# Side-chain replacements in a minibinder against a Deinococcus pentapeptide repeat protein

The target is a pentapeptide repeat-containing protein from Deinococcus, possibly a single domain of it.

Target sequence: MSGARLEDAALERVQFTDCRLLGLQAAHARLRHVALTRVPAPLSVWVKADAVHLRLDDCDLTEAVFMDADLPGLILRACRLPRTDLRGARLAGADLRSSDLRGLRVTPRELEGVTVDATQLPDLAHLLGVRVGESLPDPDALP

Starting binder sequence: RAAIARNRPPGSEILSVTDDPERGRLYALIQNADGTPTVEAYDAETEERIPLSDLKDEWIPIKGL

Backbone model:
């Protein structure tokens, strides 16, 4: 459903499953324990959303915008985040493990205290000004 | 769905309906006249609205929106 409107929504303990939320308008939404599973939501707008324990599983957030959103306990599992804009979001206790962070728009400030796994760190290295090369062969493993 | 149309708040629009046959319920995502979206629950057999306070610890499924 293109352009779904959830501005100012107040939702608690709601699970959206297999919904198509292209261009979702979720500005100022107040969410508590809300889950999205298998939801394409590219171009969605979450500006100033207040979402406690929001969980997205297998969601597409291409070009979504979270400016000034308050997202404590955010969980993004198996999500795709190209050009997803988290700058200005508050991500206290967020966990991004298993999501594709390539092209994520974020600064180190938003990432303070956020959990990622080791495989995701190369996609964030540019925030520190480093480049990631291919692993070289282990010299001890060579015959 | 006709029960939701008859029992929904005046001036509202139904955005989606999700059937939960195991619990005998229907859930609707509704846009109220003031533009605010909310969720409503209905007993599928009686077609009466169920106050959300009666569902306090339950998860409300919204599918296929």
């Amino acid at each position: 459903m293109s352009g779904a409107r959830l501005e100012d929504a107040a939702l608690e303990r709601v699970q959206f499953t297999d919904c198509r939320l292209l261009g979702l308008q979720a500005a100022h939404a107040r969410l508590r324990h809300v889950a999205l599973t298998r939801v394409p939501a590219p171009l969605s707008v979450w500006v100033k959303a207040d979402a406690v324990h929001l969980r997205l599983d297998d969601c597409d957030l291409t070009e979504a915008v979270f400016m000034d959103a308050d997202l404590p306990g955010l969980i993004l599992r198996a999500c795709r985040l190209p050009r997803t804009d988290l700058r200005g979001a508050r991500l206290a206790g967020a966990d991004l493990r298993s999501s594709d962070l390539r092209g994520l728009r974020v600064t180190p400030r938003e990432l303070e205290g956020v959990t990622v796994d080791a495989t995701q760190l190369p996609d964030l290295a540019h925030l520190l000004g480093v480049r990631v090369g291919e692993s070289l062969p282990d010299p001890d493993a060579l015959p | 769905r006709a029960a939701i149309a008859r029992n929904r708040p005046p001036g509202s629009e139904i955005l989606s309906v999700t059937d939960d046959p195991e619990r005998g319920r229907l859930y609707a995502l509704i846009q109220n006249a003031d533009g605010t979206p909310t969720v409503e629950a209905y007993d599928a057999e009686t077609e009466e609205r169920i106050p959300l306070s009666d569902l306090k610890d339950e998860w409300i499924p919204i599918k296929g929106l």

All structures and changes in binding described here are computational predictions, not measurements.

## D57→E + E58→R + I60→A

This mutant falls far behind the starting design in the prediction. The binder's loop residues D57 and E58 only graze target R13. I60, on the binder's fourth strand, forms backbone hydrogen bonds with target R13 and Q15 and rests against V14.

The mutant has no reliably placed complex, so its contacts are unknown. Alanine offers less nonpolar surface and favors a strand less than isoleucine does, while R58 could repel target R13. Either might contribute.

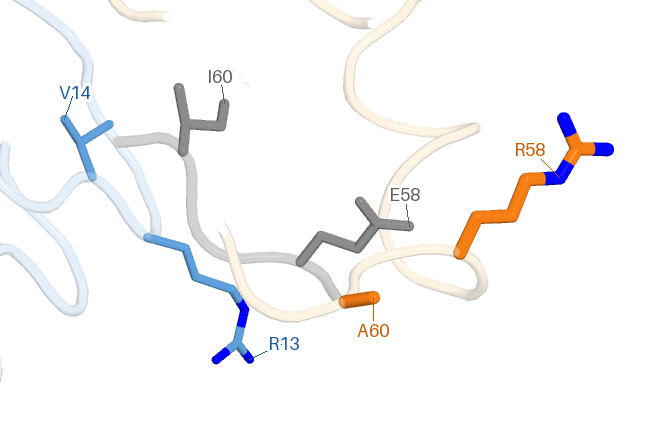
I60→A and E58→R are laid onto the earlier design's pose near target R13 and V14, with old side chains in gray, new ones in orange and target residues in blue. In every panel, a dashed line is a polar contact in that particular model; the text goes by what most predictions agree on, which may be fewer bonds.

## L15→V + P37→A + L65→F

Together these replacements are predicted to impair binding. Binder position 15 brushes target M1 as either leucine or valine. On the third strand, A37 keeps the proline's contact with target L6 but loses the one with A9.

At the binder's C-terminus, F65 lies against target M1, F16, C19 and L21 and hydrogen-bonds to R20 through its backbone, just as leucine does. The lost A9 contact or the fit of the rigid ring could be responsible. The starting design stays.

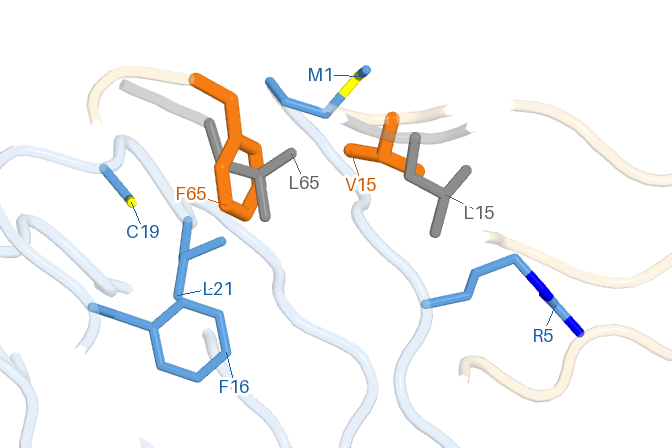
L65→F and L15→V are shown with target M1, R5, F16, C19 and L21.

## P61→E

Glutamate here comes out behind in the prediction. Binder P61, on the fourth strand, has only a glancing contact with target Q15, whereas E61 lies against target T17 and hydrogen-bonds to it. These added contacts do not explain the setback, and the replacement is set aside.

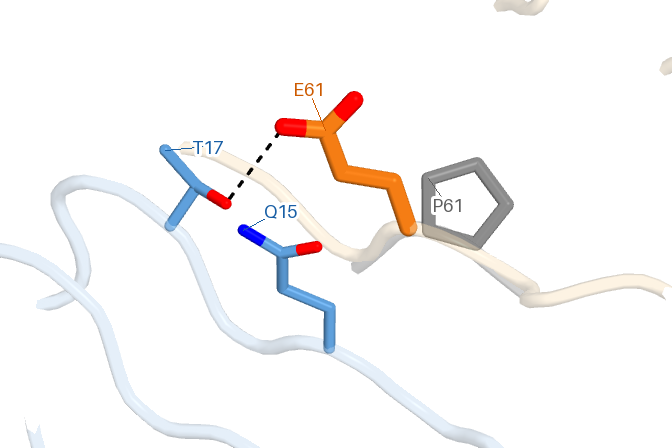
P61→E is shown beside target Q15 and T17.

## L65→M

The prediction puts this mutant ahead, making it the best design so far. M65 keeps leucine's contacts with target F16, C19 and L21 and the backbone bond to R20, although it no longer rests on M1 in this model.

Elsewhere, binder P37 gains a backbone hydrogen bond with target A10, and binder V39 meets target V14. The flexible, unbranched methionine may suit the nonpolar patch while letting the rest of the binder settle closer.

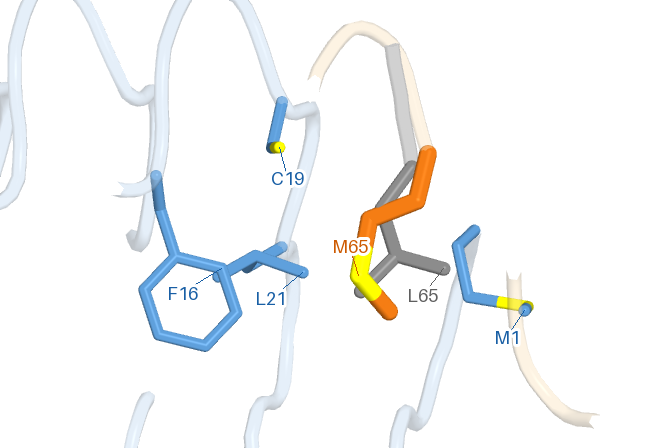
L65→M is shown among target M1, F16, C19 and L21.

## P37→A + L52→R

This pair is predicted to improve binding, and both replacements join M65 in the best design so far. A37 preserves the contacts with target L6 and A9 and the backbone bond to A10. Binder L52 sits in a loop with no consistent target contact, but the long arginine reaches the backbone of target E12 and hydrogen-bonds to it.

Binder Q31 also gains a hydrogen bond to the backbone of target R5, and V39 meets target L11, while I60 loses its packing on V14. The new reach of R52 is a plausible cause of the gain, though this mutant cannot separate the two replacements.

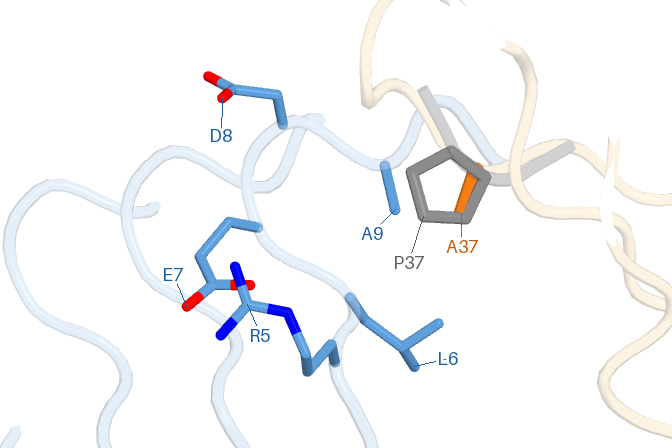
P37→A is shown alongside target R5, L6, E7, D8 and A9.

## E58→I + I62→R

Binding is predicted to be severely impaired, and no dependable pose emerges. Binder E58 is only marginally in touch with target R13. I62 is central: it continues the fourth strand's backbone pairing through target Q15 and T17, with its side chain against F16. Placing a charge on that nonpolar surface is the likelier problem, although the two effects are not separated.

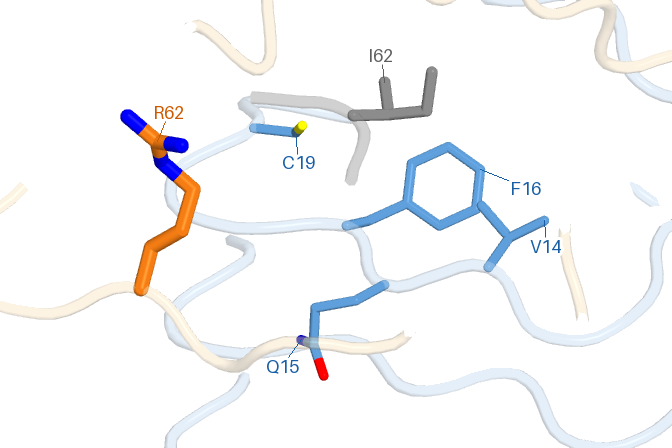
I62→R is laid onto the earlier design's pose next to target V14, Q15, F16 and C19.

## K56→P + I60→T + I62→L

This mutant also lands far behind the best design so far in the prediction, without a trustworthy pose. Binder K56 merely skims target R13, but I60 and I62 provide the backbone pairing with target R13, Q15 and T17.

Threonine adds polarity, leucine lacks the beta-branching that favors a strand, and proline restricts the preceding loop. Any of these could disturb the pairing.

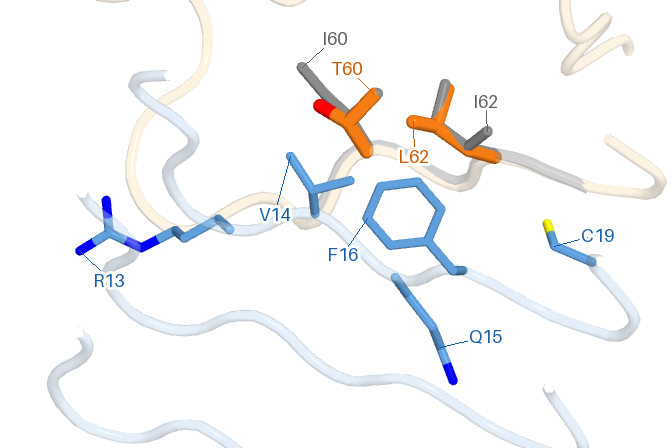
I62→L and I60→T are shown with target R13, V14, Q15, F16 and C19.

## I62→T

On its own, this replacement is predicted to impair binding heavily, leaving the binder with no clear placement. Threonine is beta-branched like isoleucine and could in principle make the same backbone bonds to target Q15 and T17, but it is smaller and carries a hydroxyl. The result suggests that strand preference is not enough, and that position 62 also needs a well-fitting nonpolar side chain against target F16.

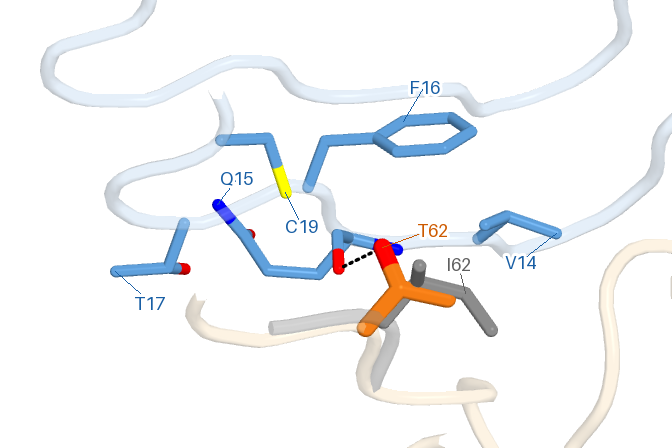
I62→T is shown near target V14, Q15, F16, T17 and C19.

## M65→Y

Tyrosine trails methionine in the prediction. In the best design so far, binder M65 is modelled against target M1, F16, C19 and L21, with its backbone bonded to R20. Y65 retains only the M1 contact.

The losses spread: binder L29 leaves target L6, and the hydrogen bonds from Q31 to target R5 and from A37 to target A10 disappear. A bulky ring with a polar tip probably fits this patch poorly and shifts the binder. M65 stays.

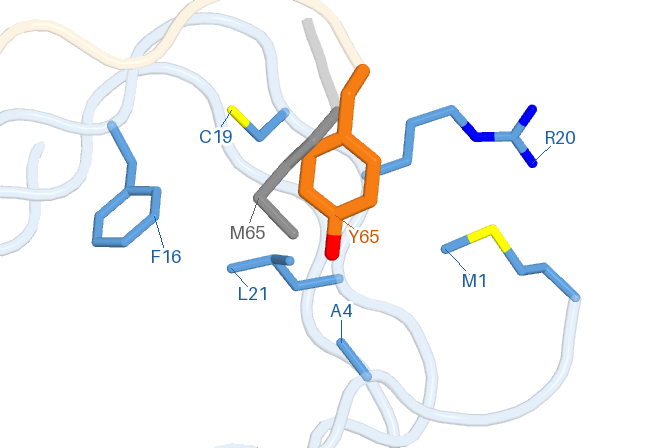
M65→Y is shown with target M1, A4, F16, C19, R20 and L21.

## R52→K

Although it preserves the charge, this replacement is predicted to impair binding. Binder R52 hydrogen-bonds to the backbone of target E12, while K52 makes no lasting contact. Lysine is shorter and lacks the broad, flat guanidinium group, so reach and shape appear to matter more than charge alone. Arginine is retained.

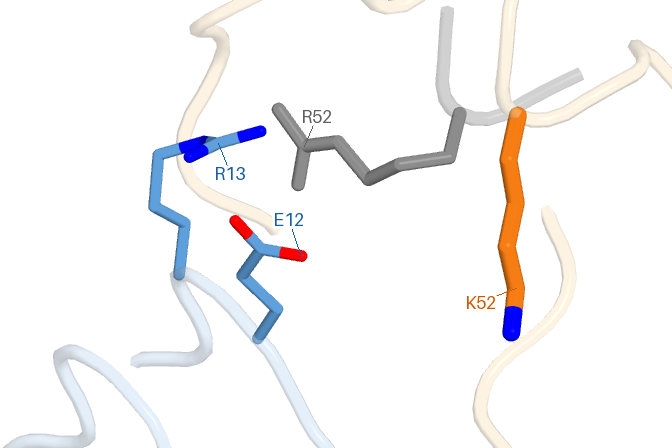
R52→K is shown beside target E12 and R13.

## V39→A + P61→E + M65→L

The combination comes out ahead in the prediction and becomes the best design so far. On the third strand, A39 gives up valine's contact with target L11 but stays against V14. E61 now rests on target Q15, which proline only grazes. L65 keeps the contacts with target M1, C19 and L21 and the backbone bond to R20, but not the contact with F16. Binder T36 also meets target D8.

In earlier backgrounds, E61 does worse than proline and L65 worse than methionine, so context evidently matters. The smaller A39 may let the binder seat differently, but it is not tested alone.

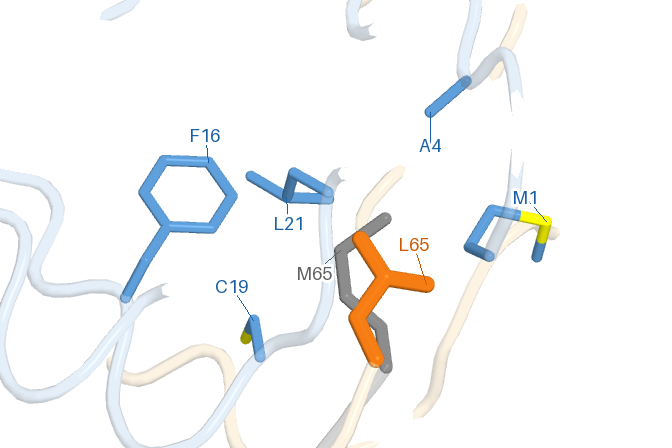
M65→L is shown among target M1, A4, F16, C19 and L21.

## T36→Y + A37→Y

The two tyrosines are predicted to impair binding. On the binder's third strand, position 36 moves from target D8 to E7. Y37 abandons target A9 and the backbone bond to A10, lying instead against A4, R5 and L6 with a backbone bond to R5.

Binder W59 picks up target A35, but L65 loses L21. The large rings seem to force a different and less favorable arrangement along the target's N-terminal segment, so T36 and A37 remain.

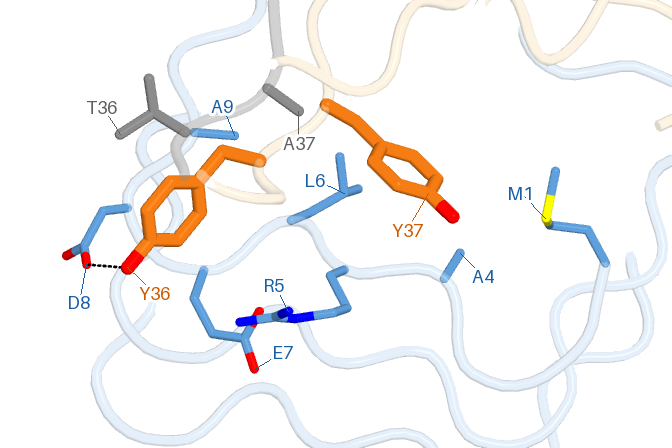
A37→Y and T36→Y are shown with target M1, A4, R5, L6, E7, D8 and A9.

## E58→L + I60→L + I62→L

This mutant finishes far behind in the prediction, even though the backbone pairing with target R13, Q15 and T17 survives. Position 58 still only brushes target R13. L60 loses the V14 contact that isoleucine makes in the best design so far, while L62 touches both V14 and F16.

Binder L15 gains target M1, W59 gains A35, and E61 hydrogen-bonds to T17. However, binder T36, A39 and L65 lose target D8, V14 and L21, respectively. Leucine's different branching may alter how the strand sits, so hydrophobicity alone appears insufficient.

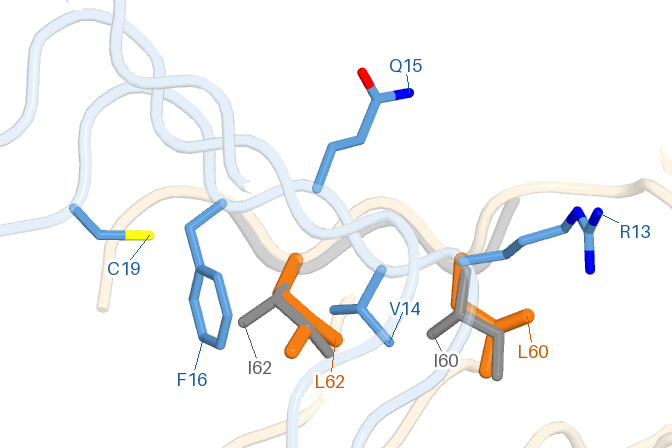
I62→L and I60→L are shown near target R13, V14, Q15, F16 and C19.

## L29→E

A large impairment of binding is predicted. Binder L29, on the second strand, rests against target F16 in the best design so far, whereas E29 makes only faint contact with A4, L6 and F16. Binder A37 also loses its backbone bond to target A10, and L65 comes away from M1 and C19. A carboxylate is costly to bury among nonpolar groups, which probably loosens this whole region.

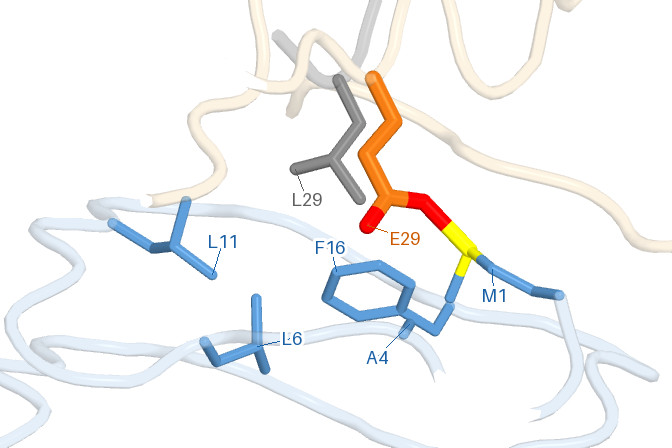
L29→E is shown with target M1, A4, L6, L11 and F16.

## Q31→I + R52→F + E61→I

These replacements leave predicted binding about unchanged and are not carried forward. Position 31, on the second strand, grazes target R5 either way, and I61 has less contact with target Q15 than glutamate does. F52 cannot make arginine's hydrogen bond to E12, but it preserves the packing against target E12 and R13.

Binder D57 loses its salt bridge to target R13, and T36 loses D8. In exchange, the backbones of binder K56 and E58 hydrogen-bond to R13, and L65 gains a backbone bond to M1. Gains and losses may cancel, and a flat side chain at 52 may supply part of what arginine offers.

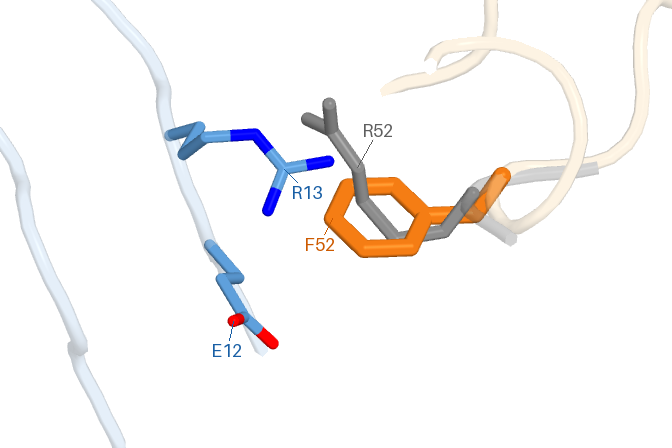
R52→F is shown beside target E12 and R13.

## D57→T + L65→R

The prediction places this mutant behind the best design so far. Neutral T57 cannot keep aspartate's salt bridge and only skims target R13. R65 has no stable contact at all, forfeiting the packing on target M1, C19 and L21 and the backbone bond to R20. Removing a complementary charge and offering a charge to a nonpolar patch could each contribute.

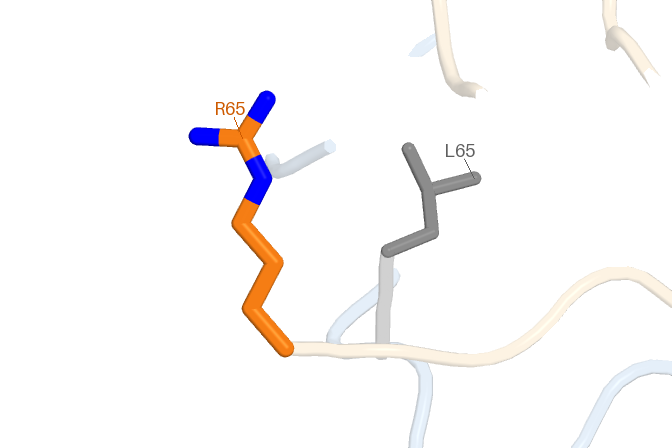
L65→R is shown with the old binder laid onto the new pose, with no target residue close enough to be drawn.

## A39→L

Leucine here is predicted to impair binding greatly. Binder A39 touches target V14, and L39 adds L11. Binder I62 also gains V14, but L65 loses target L21.

The contacts alone do not account for so large a drop. Since valine also reaches L11 in earlier designs, that contact is unlikely to be the fault. Leucine's extra bulk may instead crowd the interface.

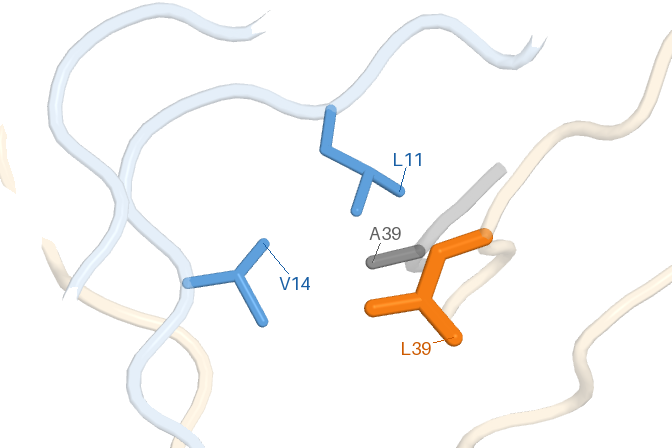
A39→L is shown against target L11 and V14.

## The final design and what the target favors

The best design overall carries P37→A + V39→A + L52→R + P61→E, with position 65 back at leucine. It comes out far ahead of the starting design in the prediction, with a confidently modelled interface.

Final binder sequence: RAAIARNRPPGSEILSVTDDPERGRLYALIQNADGTATAEAYDAETEERIPRSDLKDEWIEIKGL

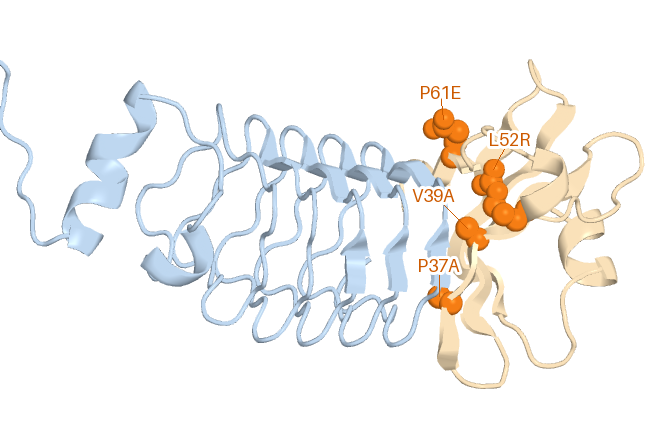
The whole final complex is shown with the target in pale blue, the binder in pale orange and the side chains that differ from the start as orange spheres.

The predictions favor a binder strand that pairs with the backbone of target R13, Q15 and T17, through binder I60, I62 and G64. Isoleucine is the best-supported choice at 60 and 62, facing target V14 and F16. Every mutant altering either does far worse, though only I62→T is tested alone. The neighboring W59 covers target R13, V14, Q15, H33 and V34, but is never varied.

Around that strand, the predictions favor a nonpolar residue at binder 29 against target F16, and leucine or methionine at 65 against the M1, C19 and L21 patch. Small side chains suit 37 and 39, next to target A9, A10 and V14. At the polar edge, R52 reaches target E12 and D57 pairs with R13, although a mutant lacking both the R52 hydrogen bond and the D57 salt bridge holds level. The value of E61 appears to depend on context.

The predictions argue against charged or polar groups at 29, 62 and 65, tyrosines at 36 and 37 together, leucine at 39, and lysine in place of R52. Added contacts do not reliably improve predicted binding, especially when L65 loses its hold on target L21.